The binder covers one face of the helix that ends the target, a DUF5655 domain-containing protein from Flammeovirgaceae, together with part of a strand near the beginning of the chain. This surface is largely hydrophobic, with a few charged side chains among the nonpolar ones. The binder is an 83-residue minibinder that meets it with two helices. Every structure and every statement about binding here comes from computation rather than measurement.

Target sequence: MKNCNPRILVEEKHLHVLQCKTCKRIGLSFHNILISFSPNGFYTFSKSVIALDFDKVCIRQGNHTPFVILNSCHEDIQFNFSKEEFFQLKSGLAKAQLLLDAVSILNQ

Starting binder: NRLIKEAFLLVRKAMKQKKARKAAKKKGKKKGVLSAKQEKKLDQQQKHIAMRMYLFMKDEKEREQMLKELEKEGMNTDEIRKL

The predicted pose of the binder on its target:
Amino acid sequence: MKNCNPRILVEEKHLHVLQCKTCKRIGLSFHNILISFSPNGFYTFSKSVIALDFDKVCIRQGNHTPFVILNSCHEDIQFNFSKEEFFQLKSGLAKAQLLLDAVSILNQ
Amino acid sequence: NRLIKEAFLLVRKAMKQKKARKAAKKKGKKKGVLSAKQEKKLDQQQKHIAMRMYLFMKDEKEREQMLKELEKEGMNTDEIRKL
């Protein structure tokens, strides 16, 4: 049983980001993906995603819709995102980080 | 929209905590006192968060209301208004 009391960072149609107030771990739910992060792991992941330019890193194969491959923390698992999914994720991560930064100024 | 409101409330609370620290310092209390460097870093963080909130907002009236409330709490918003 989890003893987490979550703070909702993002709550959108396909994207939920929660932080446990007790252990500080962050849960990311995005479409079919559920990932648990340490706070530092989330910051690193978020920063790397926000820095990416979809048009520069996407894969284009013939007449298929372009997509991007993002690494997970596990070497054998990668994510495949459309342009729309990538921008949904990028926008939501920026929002989550804004709220996390605001919370952090209170704890100093 | 909810996220912006929550972030705004947290920034205001942080600015009120700054006022409480200054009041405690004037009374000679040592608990909770921050160095000048720490206070400057917190002020910069608060301003950067306010800038990001401003950029997320689309309604000019809501933007102006937020800026006026931050100014009332003591933030210099000149740089934000140039965005």
């Amino acid at each position: 049983m989890k003893n987490c009391n979550p703070r909702i960072l993002v709550e959108e149609k396909h994207l939920h980001v929660l932080q446990c107030k007790t252990c500080k771990r962050i849960g990311l739910s995005f479409h079919n993906i559920l990932i648990s992060f340490s706070p530092n792991g989330f910051y690193t992941f978020s920063k790397s995603v926000i820095a990416l330019d979809f048009d520069k890193v996407c894969i284009r194969q013939g007449n298929h819709t372009p997509f991007v491959i993002l690494n997970s923390c596990h070497e054998d698992i990668q994510f495949n995102f459309s342009k729309e999914e990538f921008f949904q994720l990028k926008s939501g991560l920026a929002k989550a980080q804004l709220l996390l930064d605001a919370v952090s100024i209170l704890n100093q | 929209n909810r996220l912006i409101k929550e972030a705004f409330l947290l920034v205001r609370k942080a600015m009120k905590q700054k006022k409480a620290r200054k009041a405690a310092k004037k009374k000679g209390k040592k608990k909770g006192v921050l160095s000048a460097k720490q206070e400057k870093k917190l002020d910069q963080q608060q301003k950067h968060i306010a800038m990001r909130m401003y950029l997320f907002m689309k309604d000019e009236k809501e933007r102006e209301q937020m800026l006026k409330e931050l100014e009332k709490e003591g933030m210099n918003t000149d740089e934000i208004r140039k965005l």

On the target, the helical part of the site runs from A94 to the terminal Q108, and the strand from R7 to E11. Each step mutates the binder and compares the result with the parent, the best design up to that point.

## Step 1: R52E

R52, in the binder's second helix, lies against target L98 and forms a salt bridge with target D101. Changing it to glutamate gives a poorer predicted binder. E52 still touches L98, but now places a negative charge near D101, and binder I49 loses its own contact with L98. Exchanging attraction for repulsion is the likely cost, and R52 stays.

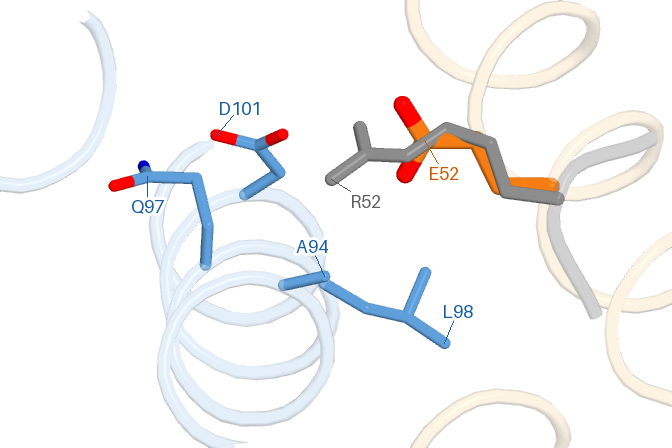
R52E with target A94, Q97, L98 and D101; in the close-ups, the old side chain is gray, the new one orange and the target's residues blue. Each close-up shows one of several predicted models, with close polar atoms joined by dashes; the text goes by what most predictions agree on, which may be fewer bonds.

## Step 2: I49K

Binder I49 sits one turn earlier in the same helix, nestled among target L98, D101, A102 and I105. With lysine here, predicted binding is much weaker, and the binder has no reliable placement on the target. Although lysine could in principle pair with D101, the surroundings are mostly nonpolar, and burying a charge there is probably too costly. The mutation is dropped.

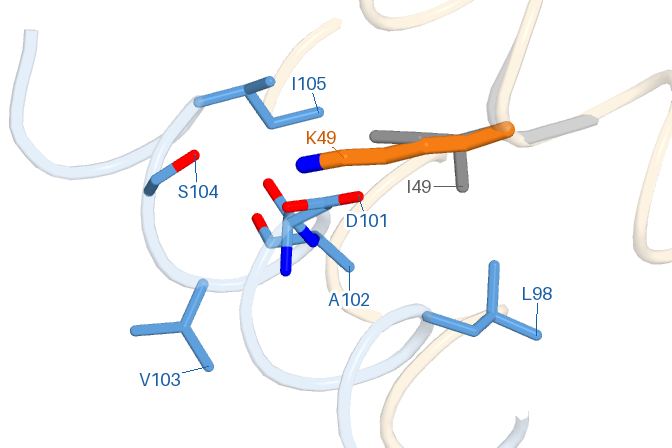
I49K, with the variant laid onto the parent's pose, near target L98, D101, A102 and I105.

## Step 3: K18M

K18, in the binder's first helix, makes no consistent contact with the target. Its replacement by methionine is predicted to be helpful, and the variant becomes the parent. M18 makes no consistent contact either, but other binder residues adjust: A14 gains a contact with target L106 while L10 loses one, and R21 forms a hydrogen bond to the backbone of target Q108. The benefit appears indirect, perhaps a small change in how the first helix sits.

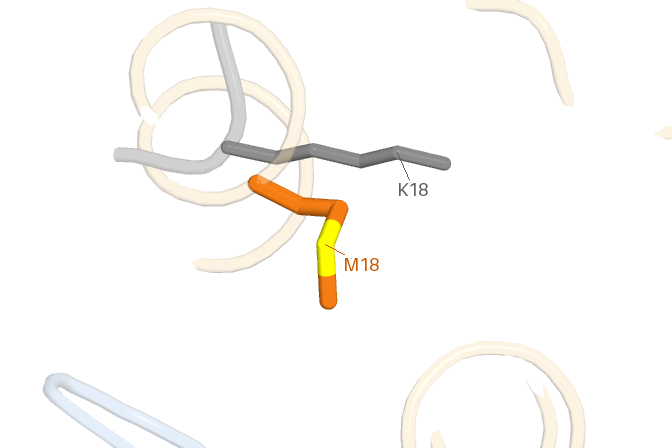
K18M, with no target residue close enough to be drawn.

## Step 4: I49Y

Tyrosine now replaces binder I49, the residue resting among target L98, D101, A102 and I105. This variant is a far poorer predicted binder, and its position on the target is uncertain. A rigid ring tipped with a hydroxyl probably does not fit the space that isoleucine fills. Taken with I49K, this suggests that the site needs a side chain that is both compact and nonpolar. The parent keeps I49.

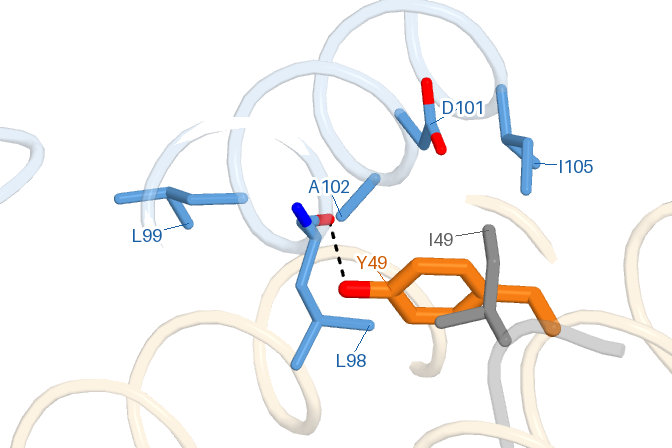
I49Y with target L98, D101, A102 and I105.

## Step 5: M53G

M53, in the binder's second helix, leans on target L98, and glycine removes its side chain altogether. The modelled interaction gets stronger, so G53 is carried forward. It only grazes L98. Elsewhere, binder L3 gives up target K95 and gains V10, and binder L42 loses target Q108.

Glycine usually destabilizes a helix and offers almost no hydrophobic surface, so the contacts do not readily explain the gain. One possibility is that methionine crowds the interface around L98, and that removing it lets the binder settle.

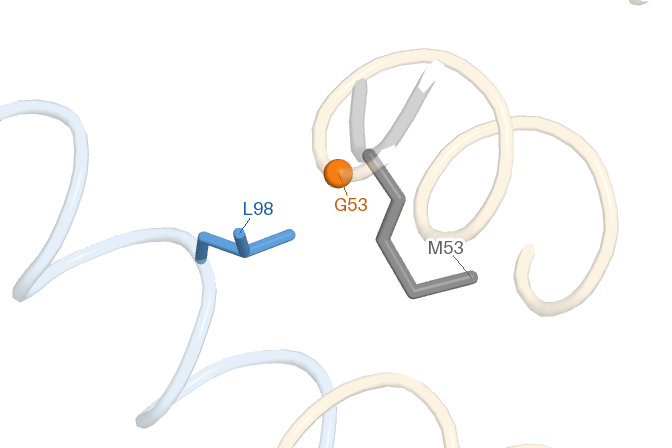
M53G beside target L98.

## Step 6: R52Q

Binder R52, which touches target L98 and pairs with D101, is changed to the neutral glutamine. The variant is predicted to bind more weakly and is set aside. Q52 has no salt bridge and scarcely reaches L98, while the contact with target L106 passes from binder A14 back to L10. Since both an acidic and a neutral replacement do worse, repulsion cannot be the whole explanation. The arginine's positive charge, and perhaps its reach, seem useful in themselves.

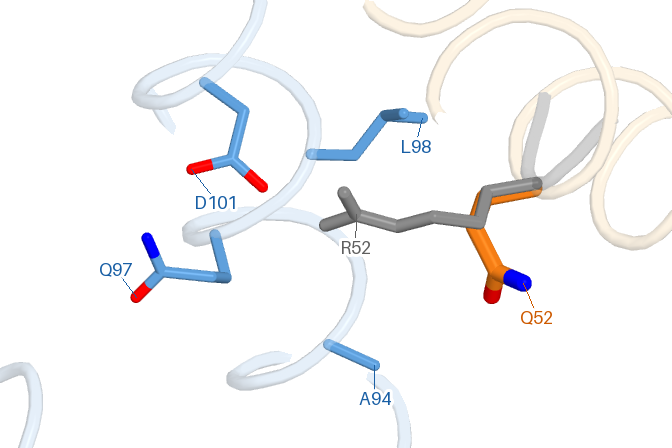
R52Q with target A94, Q97, L98 and D101.

## Step 7: Q45I

Q45, in the binder's second helix, rests against target I105. Substituting isoleucine is predicted to be very harmful, and no dependable binding pose emerges. With no reliable contacts to inspect, the cause is unclear. Isoleucine branches close to the backbone and may fit poorly where the flexible glutamine can bend aside. A hydrophobic neighbor on the target does not guarantee that a hydrophobic residue will help, and Q45 is retained.

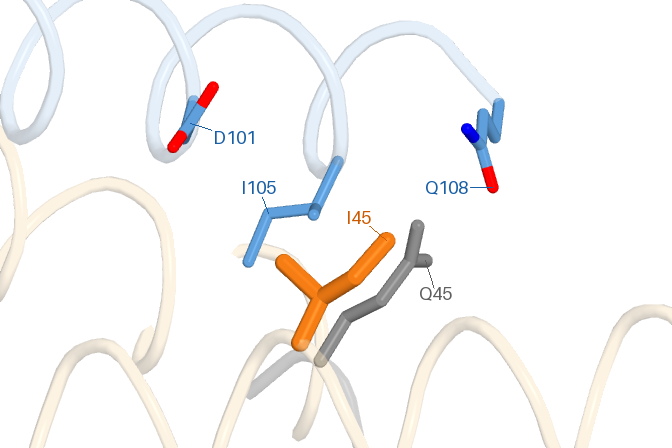
Q45I, with the variant laid onto the parent's pose, near target D101, I105 and Q108.

## Step 8: I49V

Valine shortens binder I49 by one carbon at its site among target L98, D101, A102 and I105. The mutation is predicted to be harmless, with no clear gain, so the parent stands. V49 keeps all of these contacts, and binder L42 regains target Q108. Unlike lysine and tyrosine, valine preserves the compact, branched, nonpolar character of isoleucine, which is probably what matters here.

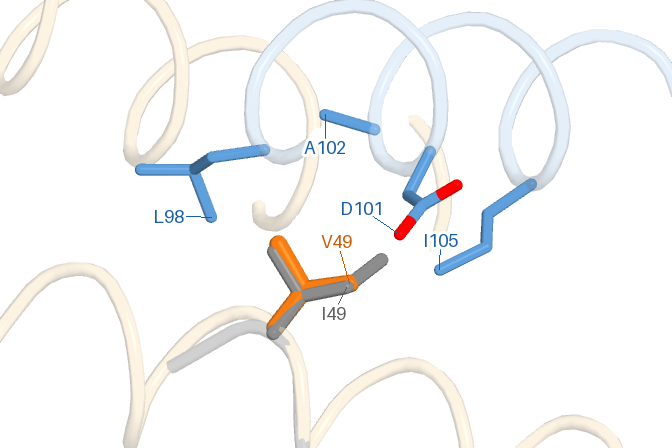
I49V with target L98, D101, A102 and I105.

## Step 9: Q17K/F56L

This step changes both binder helices. In the first, Q17 touches target L106; in the second, F56 covers target A94, K95 and L98. The double mutant is a better predicted binder and becomes the parent.

K17 donates a hydrogen bond to the backbone of L106, while L56 keeps the contacts of the phenylalanine. Binder A7 also gains target L99, and binder L42 gains Q108. Lysine suits the end of a helix, where backbone carbonyls lack their usual partners, and leucine may fit its patch more easily than a ring does. Because the mutations arrive together, neither can be given the credit.

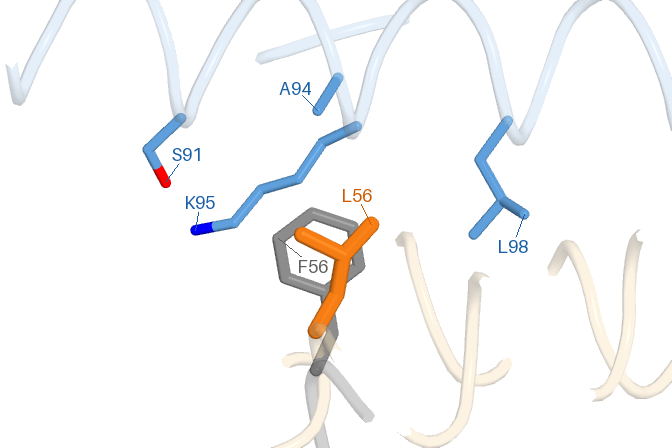
F56L, one of the two mutations in this step, with target S91, A94, K95 and L98.

## Step 10: L56W

Binder L56, lying on target A94, K95 and L98, is enlarged to tryptophan. Predicted binding is weaker, and leucine stays. W56 touches the same target residues, but binder A7 loses its contact with target L99. The large ring thus finds no new partner and may nudge the binder out of its closest fit.

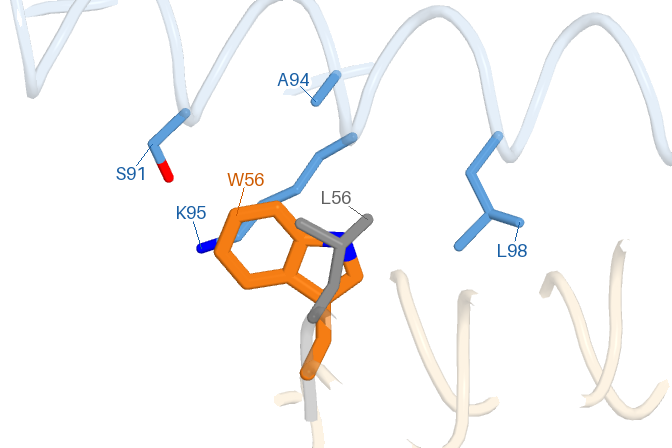
L56W with target S91, A94, K95 and L98.

## Step 11: A14S

A14, in the binder's first helix, faces target I105 and L106. Serine leaves predicted binding about the same, and the parent is unchanged. S14 keeps both neighbors, although binder L42 loses target Q108. Serine is only a little larger than alanine, which probably explains why its hydroxyl is tolerated beside these nonpolar side chains.

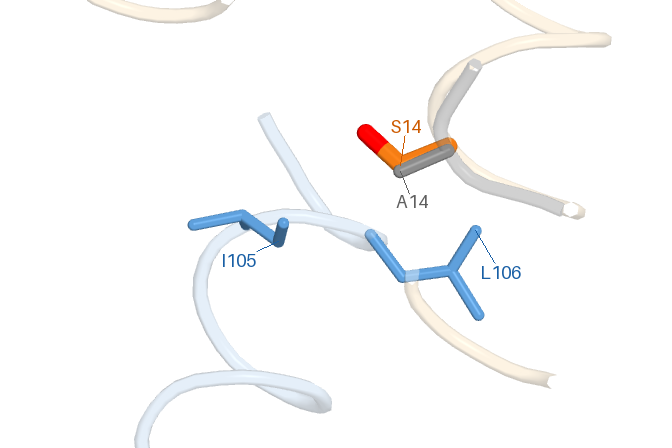
A14S with target I105 and L106.

## Step 12: G53M

Binder G53, which just brushes target L98, is returned to the methionine of the starting design. The modelled interaction gets much weaker, so glycine remains. M53 makes contact with L98 again, and binder L3 gains target L9. However, binder L56 loses L98, I49 loses target A102, and A7 loses target L99. These losses across both helices support the idea that methionine acts as a wedge, making its own contact at the expense of others.

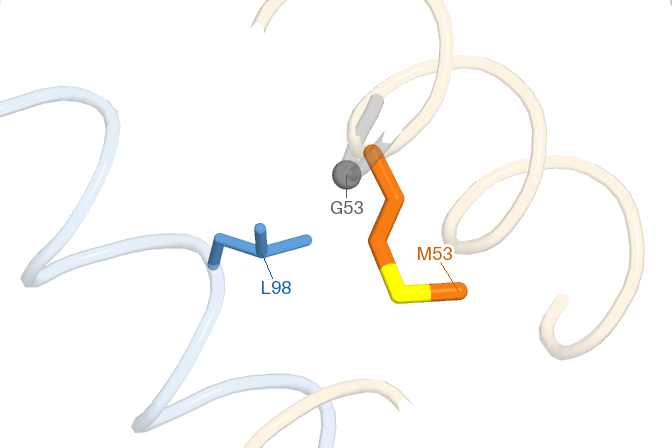
G53M beside target L98.

## Step 13: L56A

Alanine trims binder L56, which contacts target A94, K95 and L98, down to a methyl group. The result is a poorer predicted binder and is not kept. A56 has no lasting contact with the target, and binder A7 again loses target L99. Alanine seems too short to reach the patch and tryptophan too bulky to sit well on it, pointing to an intermediate size.

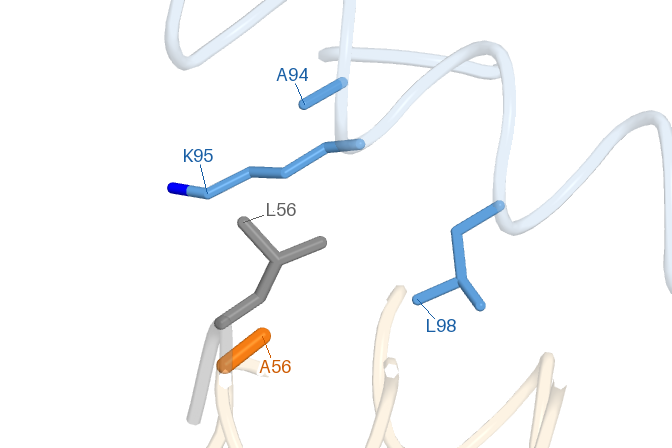
L56A with target A94, K95 and L98.

## Step 14: L3N/R52Y

Binder L3 touches V10 on the target's strand, while binder R52 contacts target L98 and bridges to D101. Mutating them together is predicted to be very harmful, and both are left as they were. N3 only skims target L9, V10, K95 and L99. Y52 hardly meets L98 and has no salt bridge, though binder I4 gains a contact with L98. Losing the charge pair fits the earlier results at position 52, but the polar residue at position 3 may also contribute, and their shares cannot be separated.

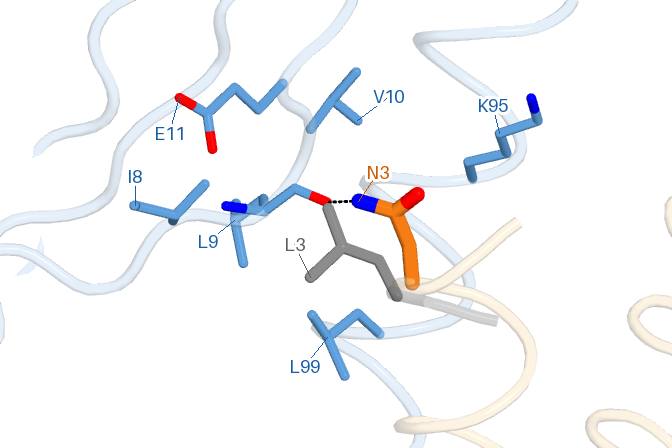
L3N, one of the two mutations in this step, with target L9, V10, K95 and L99.

## Step 15: L10E

L10, in the binder's first helix, sits against target A102 and V103. With glutamate in its place, the design is predicted to bind far more weakly, so leucine is kept. E10 still touches both residues, while binder L56 loses target L98. The likely penalty is a carboxylate pressed against a nonpolar surface, shedding water without gaining a salt bridge. A contact can persist even when its chemistry is unfavorable.

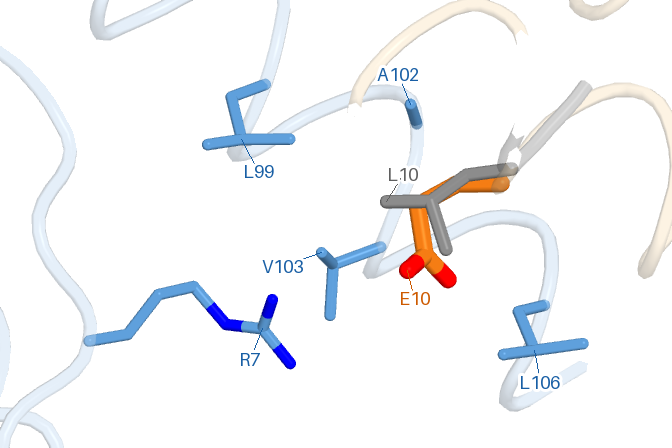
L10E with target R7, L99, A102, V103 and L106.

## Step 16: A14I

Binder A14, next to target I105 and L106, is enlarged to isoleucine. Predicted binding is much weaker, and the parent retains alanine. I14 touches the same residues, but the salt bridge between binder E6 and target R7 disappears, as do the contacts of binder A7 with target L99 and binder L42 with target Q108. The extra bulk probably levers the binder away. Given that serine is tolerated, size appears to matter more than polarity here.

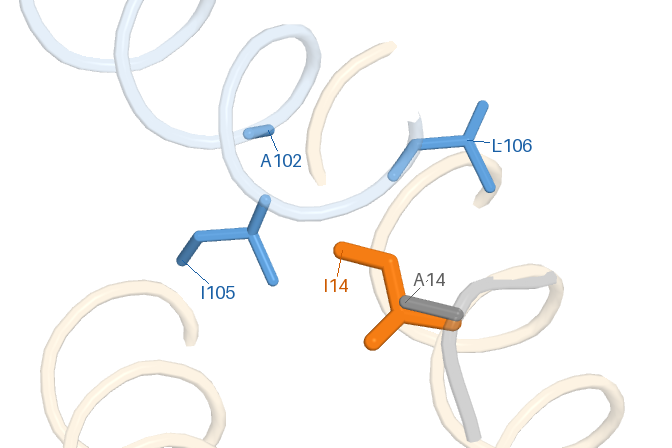
A14I with target A102, I105 and L106.

## Step 17: A7R/Q46Y

Binder A7 lies against target L98 and L99, and binder Q46 against target I105. Changing them to arginine and tyrosine produces a far poorer predicted binder, with no well-defined pose. Arginine brings length and charge to a close nonpolar contact, and tyrosine adds a rigid ring beside I105. Either could disrupt the fit, and this step cannot distinguish them. Neither is carried forward.

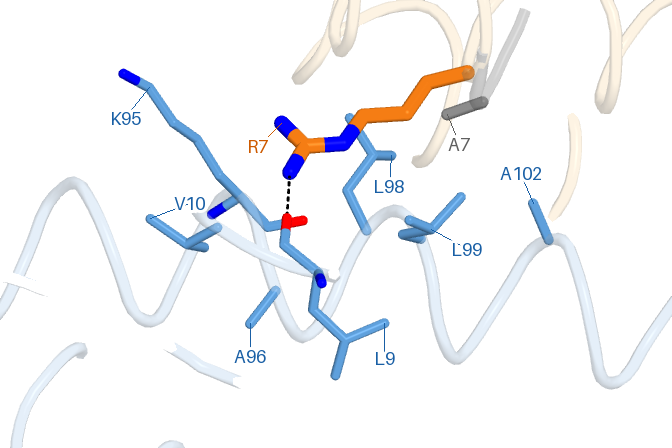
A7R, one of the two mutations in this step, with target V10, K95, L98, L99 and A102.

## The resulting design

The best design is the parent established in step 9, which differs from the start by Q17K/K18M/M53G/F56L. It is predicted to bind far more tightly than the starting binder, and its interface is modelled with confidence.

Final binder: NRLIKEAFLLVRKAMKKMKARKAAKKKGKKKGVLSAKQEKKLDQQQKHIAMRGYLLMKDEKEREQMLKELEKEGMNTDEIRKL

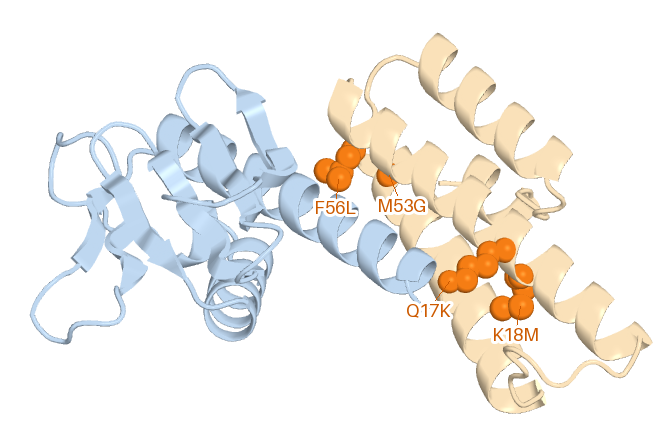
The whole final complex, with the target pale blue, the binder pale orange and the side chains that differ from the start as orange spheres.

## What this target wants

The predictions favor a close, nonpolar fit along the target's terminal helix, from A94 to L106. On the binder, that means isoleucine or valine at position 49 between target L98, A102 and I105, leucine at 10 against A102 and V103, and a medium-sized hydrophobic residue such as leucine at 56. Tight spots favor small residues: alanine or serine at 14, glycine over methionine at 53, and possibly alanine at 7.

Around this core, the predictions favor binder R52 opposite target D101, and glutamine over isoleucine at 45. The best model also pairs binder E6 and R2 with target R7 and E11, and places binder K17 and R21 against the backbone at the target's end, though none of these was tested alone. The changes to avoid are charges at binder positions 10 and 49, loss of the positive charge at 52, added bulk at 14, 49, 53 or 56, and a side chain at 56 too short to reach the target.